Shaping a minibinder against a bacterial DUF2203 protein

Our target is a bacterial protein of the DUF2203 family, possibly a single domain of it. The site we examine spans a helical face and the strands and loops beside it. Every structure and binding verdict here comes from computation, and none has been measured.

The target sequence is MTPRHFTLEEANAMLPWLAETFSALMPIREELVQEQERLLVMMRGGRGNGSSSHGMEITELQRKVDRLTEDLQRVAREISQRGIIVRDIGRWLVDFPSMREGREVYLCWVRGELEIGFWHETDTGFGNRQPI

The starting binder, 91 residues long, is MSKEKKKKLKKILKKIKKLEKLVKKAKKEASGPSQKKAIKFAEKLIPKMKKLVKEYPDDEEVDEAIFKLLKVLISMNFDVAELIKAVRSLL

Predicted complex (target, then binder):
Amino acid sequence: MTPRHFTLEEANAMLPWLAETFSALMPIREELVQEQERLLVMMRGGRGNGSSSHGMEITELQRKVDRLTEDLQRVAREISQRGIIVRDIGRWLVDFPSMREGREVYLCWVRGELEIGFWHETDTGFGNRQPI
Amino acid sequence: MSKEKKKKLKKILKKIKKLEKLVKKAKKEASGPSQKKAIKFAEKLIPKMKKLVKEYPDDEEVDEAIFKLLKVLISMNFDVAELIKAVRSLL
């Protein structure tokens, strides 16, 4: 898929959808982290244990973790299909490919910002972003 | 250590090497003391993990180091789903 380039106006127009999408994902991600921690505790506590009841609990918890993971990945794919790059789902950070003075750059947005106010070079990231 | 366990540990090491690159990148972008502390801990644990995997000393030491690494990576919101599956198949 050839990446599309967003103008600043086009990228800003996507923000209400992104904010709504991220708001829907936040409880799913929170649950995923919690269930992964539970799974880790059970795996550690059941180390070397052959109990079928314990193994069934671990298997069921793994299925739940897999389902939550697929839900997040499905939404991430929907975002990517629109040409938006999800950099860090934990920070709700995205980049929009854009053109600046004839070269490709990224317009940078993190959930909570009212509009896109920053950009950075394609070989840098959030920490090097510059004001529009 | 069995031949099968060595093969599974090599797969885990490969996934750990990918995560090591992400941890180094996250270090450059870290914005808070809690996140910086977690990254610093992961940087110390990853070389220990690589050494344990290669030398395959006591199985309990390897397992414990793996669990500590996973806990740190989960707390940092890394995508660890495939690593967890690999570790589960090891146990």

Initially, the binder's third and fourth helices lie against the target's helical face. Binder Phe67, Leu70 and Ile74 cover a patch that includes target Leu40 and Met43, with salt bridges around the edge. Every substitution is in the binder, and each candidate is built from, and compared with, the current lead.

We begin with Phe67 to Glu and Asn77 to Tyr. Predicted call: reduced binding. Phe67 rests on target Met43 and Arg44, while Asn77, in a loop, only grazes the target. The candidate has no reliable pose. Putting a charge in place of a packing ring is a plausible cause, though the tyrosine may contribute.

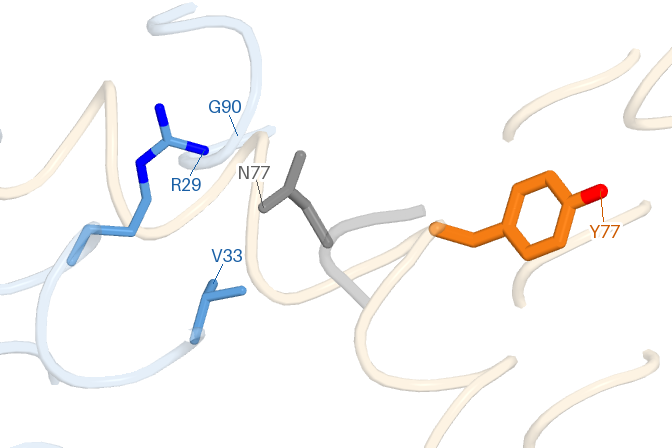
Asn77 to Tyr on the earlier pose, near target Arg29, Val33 and Gly90, with the old side chain gray, the new one orange and target residues blue. Each close-up shows one of several predicted models, with close polar atoms joined by dashes; the description keeps to bonds found in a majority of the models.

Our model suggests that Lys71 to Ile with Ala81 to Thr hinders recognition of the target. Lys71 brushes target Leu40, and Ala81 has no steady partner, so contacts hardly explain why the pose becomes uncertain. Both replacements branch near the backbone, which helices tend to dislike.

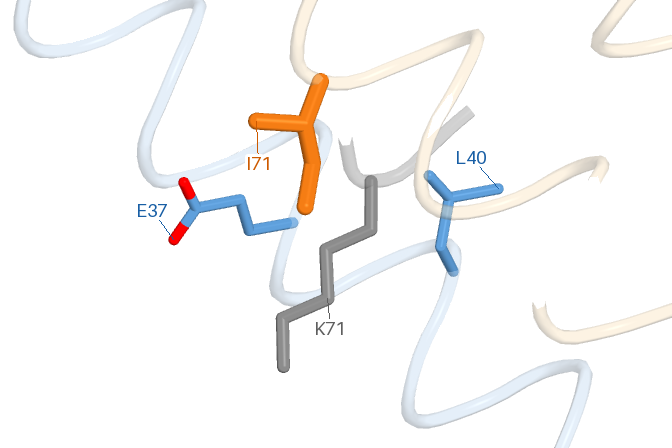
Lys71 to Ile beside target Glu37 and Leu40.

Ser34 to Thr with Glu64 to Ile appears, in the prediction, to improve binding. In helix two, Ser34 has no steady contact, whereas Thr34 hydrogen-bonds to target Asp88. In helix three, Ile64 gives up the glutamate's salt bridges to target Arg44 and Arg47. The binder shifts, bringing its Phe78 onto target Leu72 and Ile89. We cannot divide the credit, and both substitutions enter the current lead.

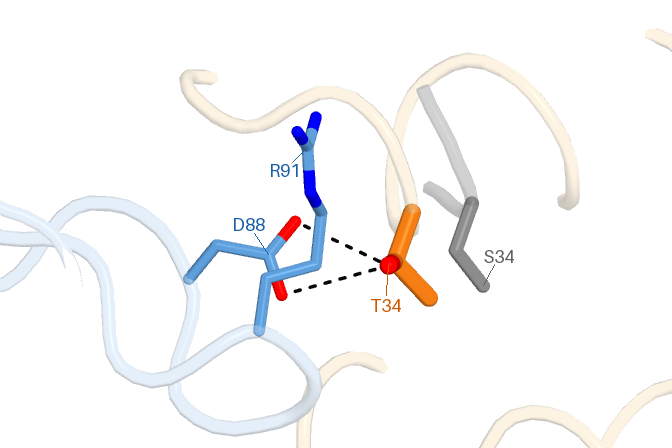
Ser34 to Thr on the new pose, near target Asp88 and Arg91.

Computation places Thr34 to Ser with Asp79 to Val far below the current lead. Thr34 bonds to target Asp88, and Asp79, despite sitting near that like charge, hydrogen-bonds to the backbone of target Ile89 and Gly90. Valine's side chain cannot make such bonds, which may help explain why no dependable pose emerges.

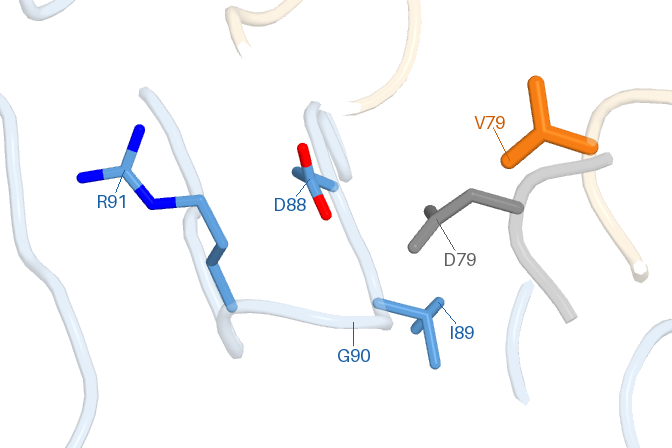
Asp79 to Val on the earlier pose, with target Asp88, Ile89, Gly90 and Arg91.

The predicted effect of Phe78 to Trp is strongly detrimental. This loop phenylalanine nestles among target Arg29, Leu32, Leu72, Gln73 and Ile89. With tryptophan, the model finds no convincing placement, suggesting that the larger ring does not fit.

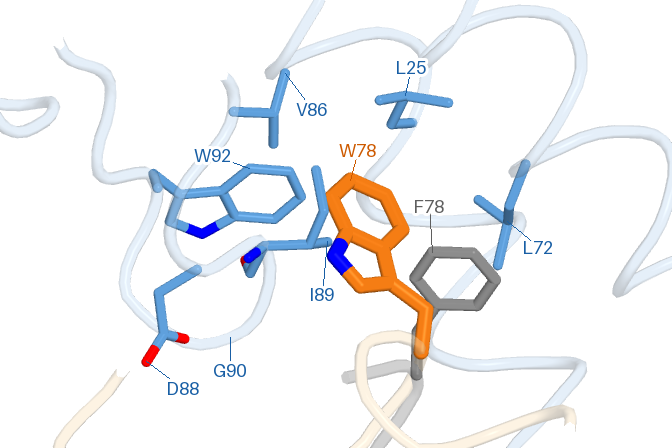
Phe78 to Trp on the earlier pose, among target residues including Leu25, Leu72, Ile89 and Trp92.

Next come Asp63 to Tyr and Arg88 to Leu. Predicted call: much weaker binding. Binder Asp63 forms a salt bridge with target Arg47, while binder Arg88 lies across target Leu39 and Met43 and hydrogen-bonds to Gln62. Neither replacement keeps its charge, and either loss could explain the unresolved pose.

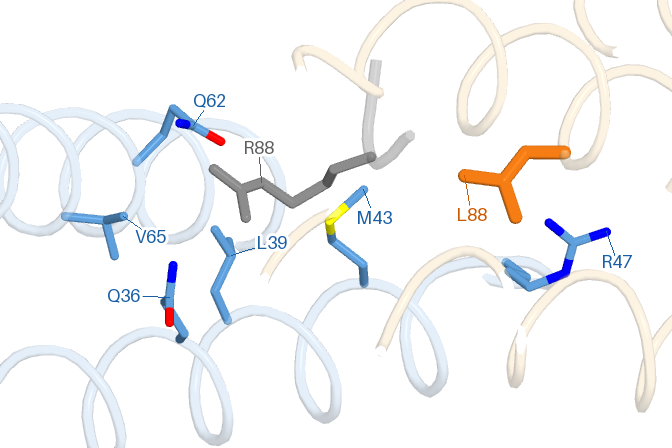
Arg88 to Leu on the earlier pose, near target Leu39, Met43 and Gln62.

Our model suggests that Ala81 to Val leaves recognition about the same. In helix four, the alanine skims target Gln36 and Thr69, and valine settles against Thr69. That added packing brings no evident benefit, so we keep alanine.

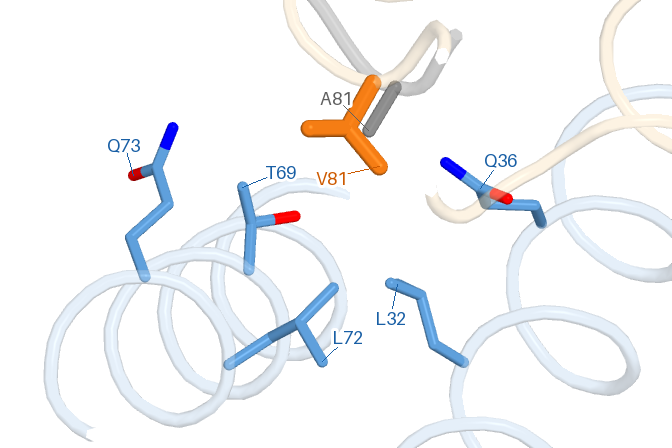
Ala81 to Val near target Gln36, Thr69 and Gln73.

Glu20 to Lys appears to improve computed binding greatly. Neither residue, in helix one, has a steady target contact, but the pose shifts. The backbones of binder Lys27 and Glu29 now hydrogen-bond to target Arg91 and Phe126, respectively, and binder Ser31 meets target Thr124, while Thr34 lets go of target Asp88. The effect seems indirect, perhaps through altered charge or helix positioning. Lys20 joins the current lead.

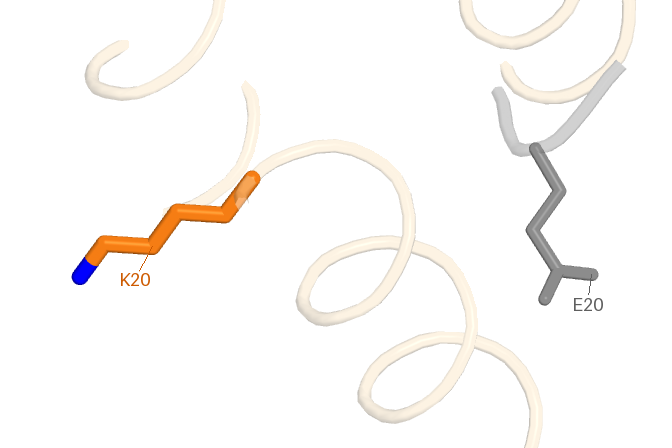
Glu20 to Lys on the new pose, with no target residue close enough to draw.

The prediction ranks Ile66 to Gly with Ile84 to Leu far beneath the current lead. Ile66 has no regular target partner, and Ile84 only brushes target Gln36, yet the complex becomes uncertain. Glycine may destabilize helix three, a cost that interface contacts would not reveal.

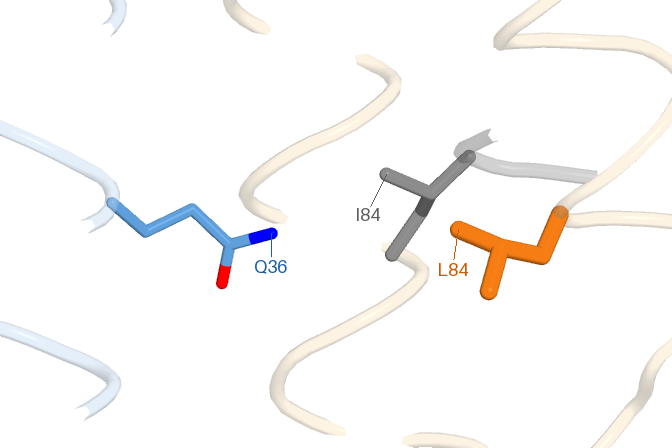
Ile84 to Leu on the earlier pose, beside target Gln36.

The modelled effect of Leu70 to Ile with Asn77 to Gly is unfavorable. Position 70 still rests on target Leu40. Asn77, however, now hydrogen-bonds to target Arg29 and Asp88 and pairs with the Ile89 backbone, and glycine keeps none of this. That lost network is the likelier explanation.

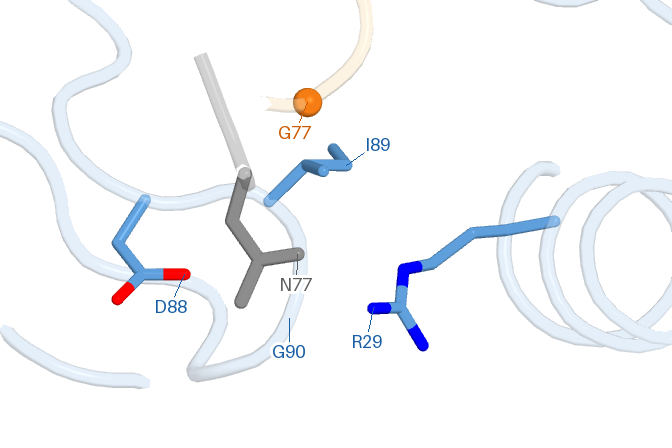
Asn77 to Gly near target Arg29, Asp88, Ile89 and Gly90.

We turn to Lys28 to Asp and Ala30 to Met. Predicted call: weaker binding. Position 28 loses its faint touch on target Arg91 and Gly127. In the following loop, Met30 presses against target Asp88, Arg91, Leu93 and Phe126, where alanine makes only light contact. Meanwhile, binder Asn77 loses its bond to target Asp88, so the new packing may come at that network's expense.

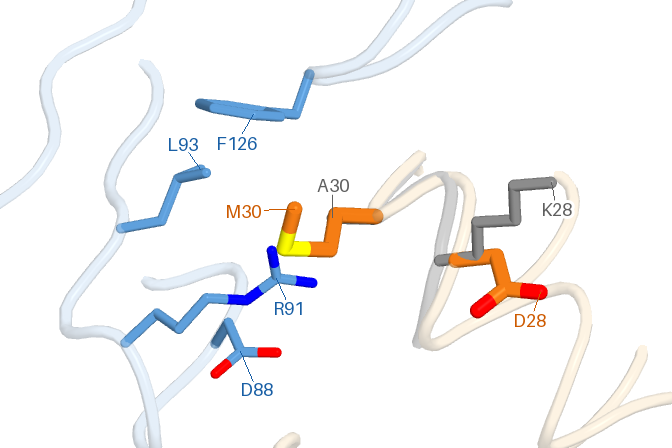
Lys28 to Asp and Ala30 to Met, with target Asp88, Arg91, Leu93 and Phe126.

Our model suggests that Gln35 to Asp with Asn77 to Tyr severely hinders recognition. Gln35 hydrogen-bonds to target Arg87, including its backbone, and Asn77 holds the neighboring loop. No credible pose remains. Aspartate is shorter and cannot donate a side-chain hydrogen bond, while tyrosine may be too bulky.

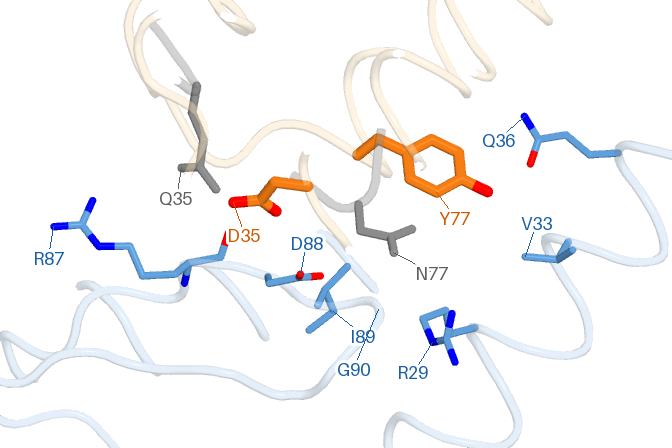
Gln35 to Asp and Asn77 to Tyr, with target Arg29, Arg87, Asp88 and Ile89.

Ala81 to Val, tried on this newer lead, appears to leave predicted binding essentially unchanged. Alanine grazes target Thr69 and Gln73, while valine finds no steady partner. The pose shifts, gaining a salt bridge from binder Asp63 to target Arg44 but losing contacts elsewhere. Alanine stays.

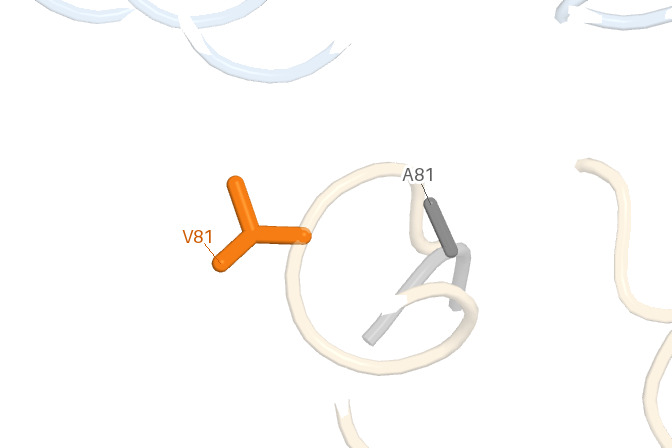
Ala81 to Val on the new pose, with no target residue within drawing range.

The calculation puts Leu70 to Ala with Lys71 to Asp below the current lead. Both positions leave target Leu40 as the binder shifts: Ala70 just reaches target Gln36, and Asp71 rests against it. Losing the leucine's hydrophobic cover may be the cost, though the pair cannot be separated.

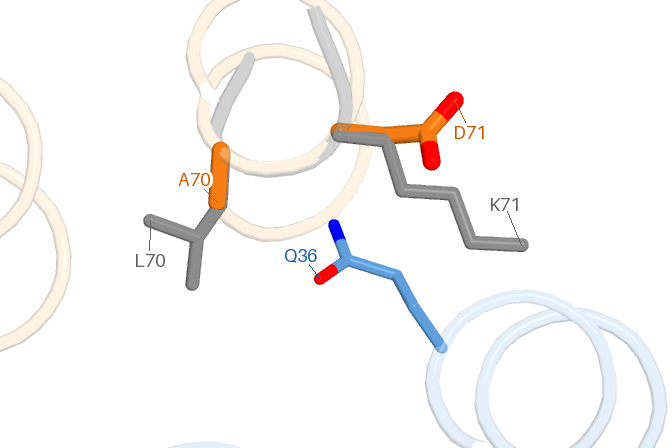
Leu70 to Ala and Lys71 to Asp on the new pose, near target Gln36.

The predicted effect of Ile16 to Val is neutral. Neither side chain, in helix one, steadily engages the target, and this small trim seems tolerated. We retain isoleucine.

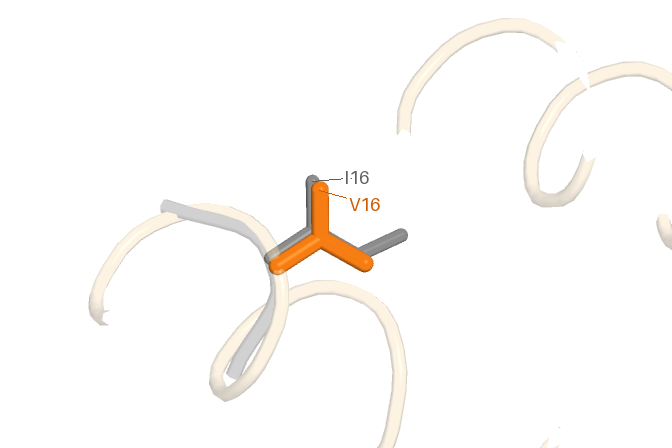
Ile16 to Val, with no target residue near enough to show.

Now consider Asp79 to Glu and Leu91 to Asn. Predicted call: diminished binding. Position 79 loses a glancing contact with target Gln73. At the binder's tip, Asn91 keeps the leucine's contact with target Met43 and adds Arg47, but binder Arg88 comes off Met43. Poorer nonpolar cover for that methionine may be responsible.

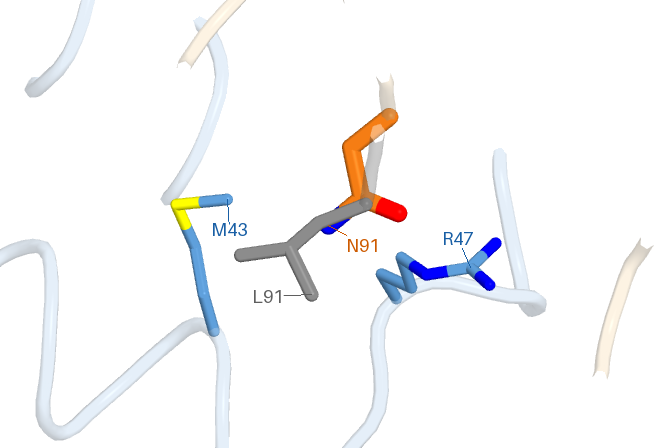
Leu91 to Asn beside target Met43 and Arg47.

Our model suggests that Glu29 to Phe with Leu70 to Met sharply impairs recognition. Binder Glu29 pairs backbone to backbone with target Phe126, and Leu70 sits on target Leu40. Both replacements could in principle keep those contacts, so the lack of a trustworthy pose has no clear explanation.

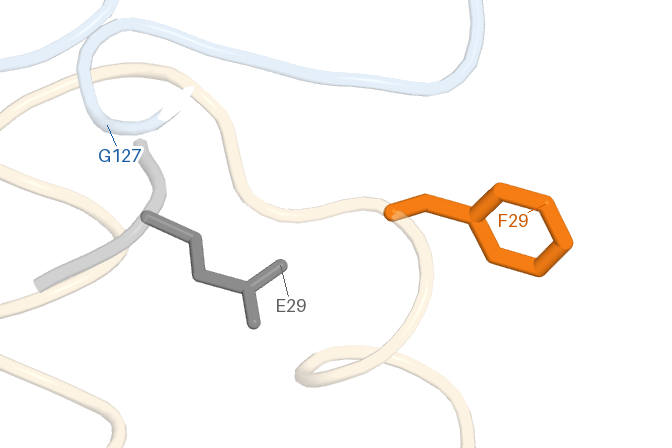
Glu29 to Phe on the earlier pose, beside target Gly127.

Lys71 to Glu appears to have no real effect on predicted binding. The lysine brushes target Leu40, while glutamate forms a salt bridge with target Arg44. Water competes for such surface charges, which may explain the absent gain. Lysine stays.

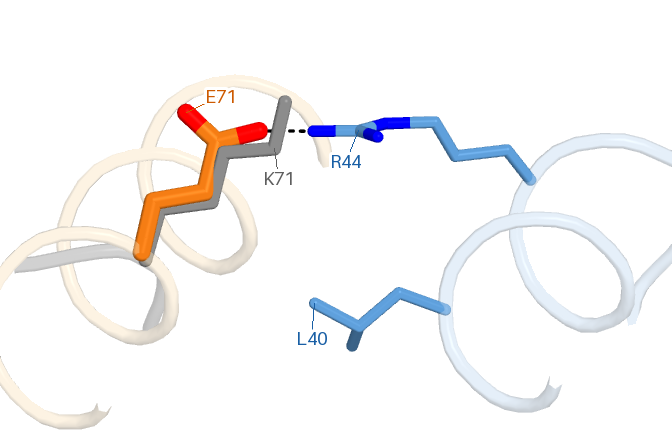
Lys71 to Glu near target Leu40 and Arg44.

The best design overall therefore carries Glu20 to Lys, Ser34 to Thr and Glu64 to Ile. It has a confidently modelled interface and is predicted to bind far better than the start.

Its sequence is MSKEKKKKLKKILKKIKKLKKLVKKAKKEASGPTQKKAIKFAEKLIPKMKKLVKEYPDDEEVDIAIFKLLKVLISMNFDVAELIKAVRSLL

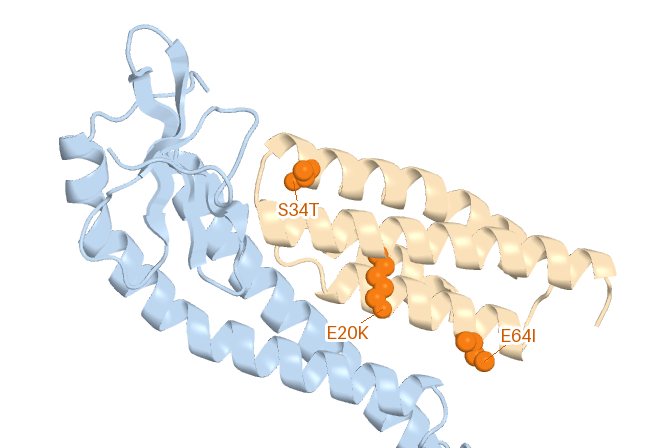
The final complex, with the target pale blue, the binder pale orange and side chains that differ from the start as orange spheres.

So what does this target want? The predictions favor a binder that holds both its helical face and its loops. On the helices, that means sizeable nonpolar side chains, binder Phe67, Leu70, Ile74 and Leu91, over target Leu40 and Met43, with binder Arg88 lying on Met43 and pairing with target Asp66. Toward the strands and loops, it means neutral amides, binder Gln35 and Asn77, bonding around target Arg87 to Ile89, while the backbone at binder positions 27 and 29 meets target Arg91 and Phe126. Away from the interface, lysine is preferred to glutamate at binder position 20.

The predictions disfavor tryptophan at binder position 78. More tentatively, because these substitutions come in pairs, they argue against replacing Asn77, making the nonpolar contacts smaller or polar, and putting glycine in helix three. Extra packing or another salt bridge does not by itself promise better predicted binding.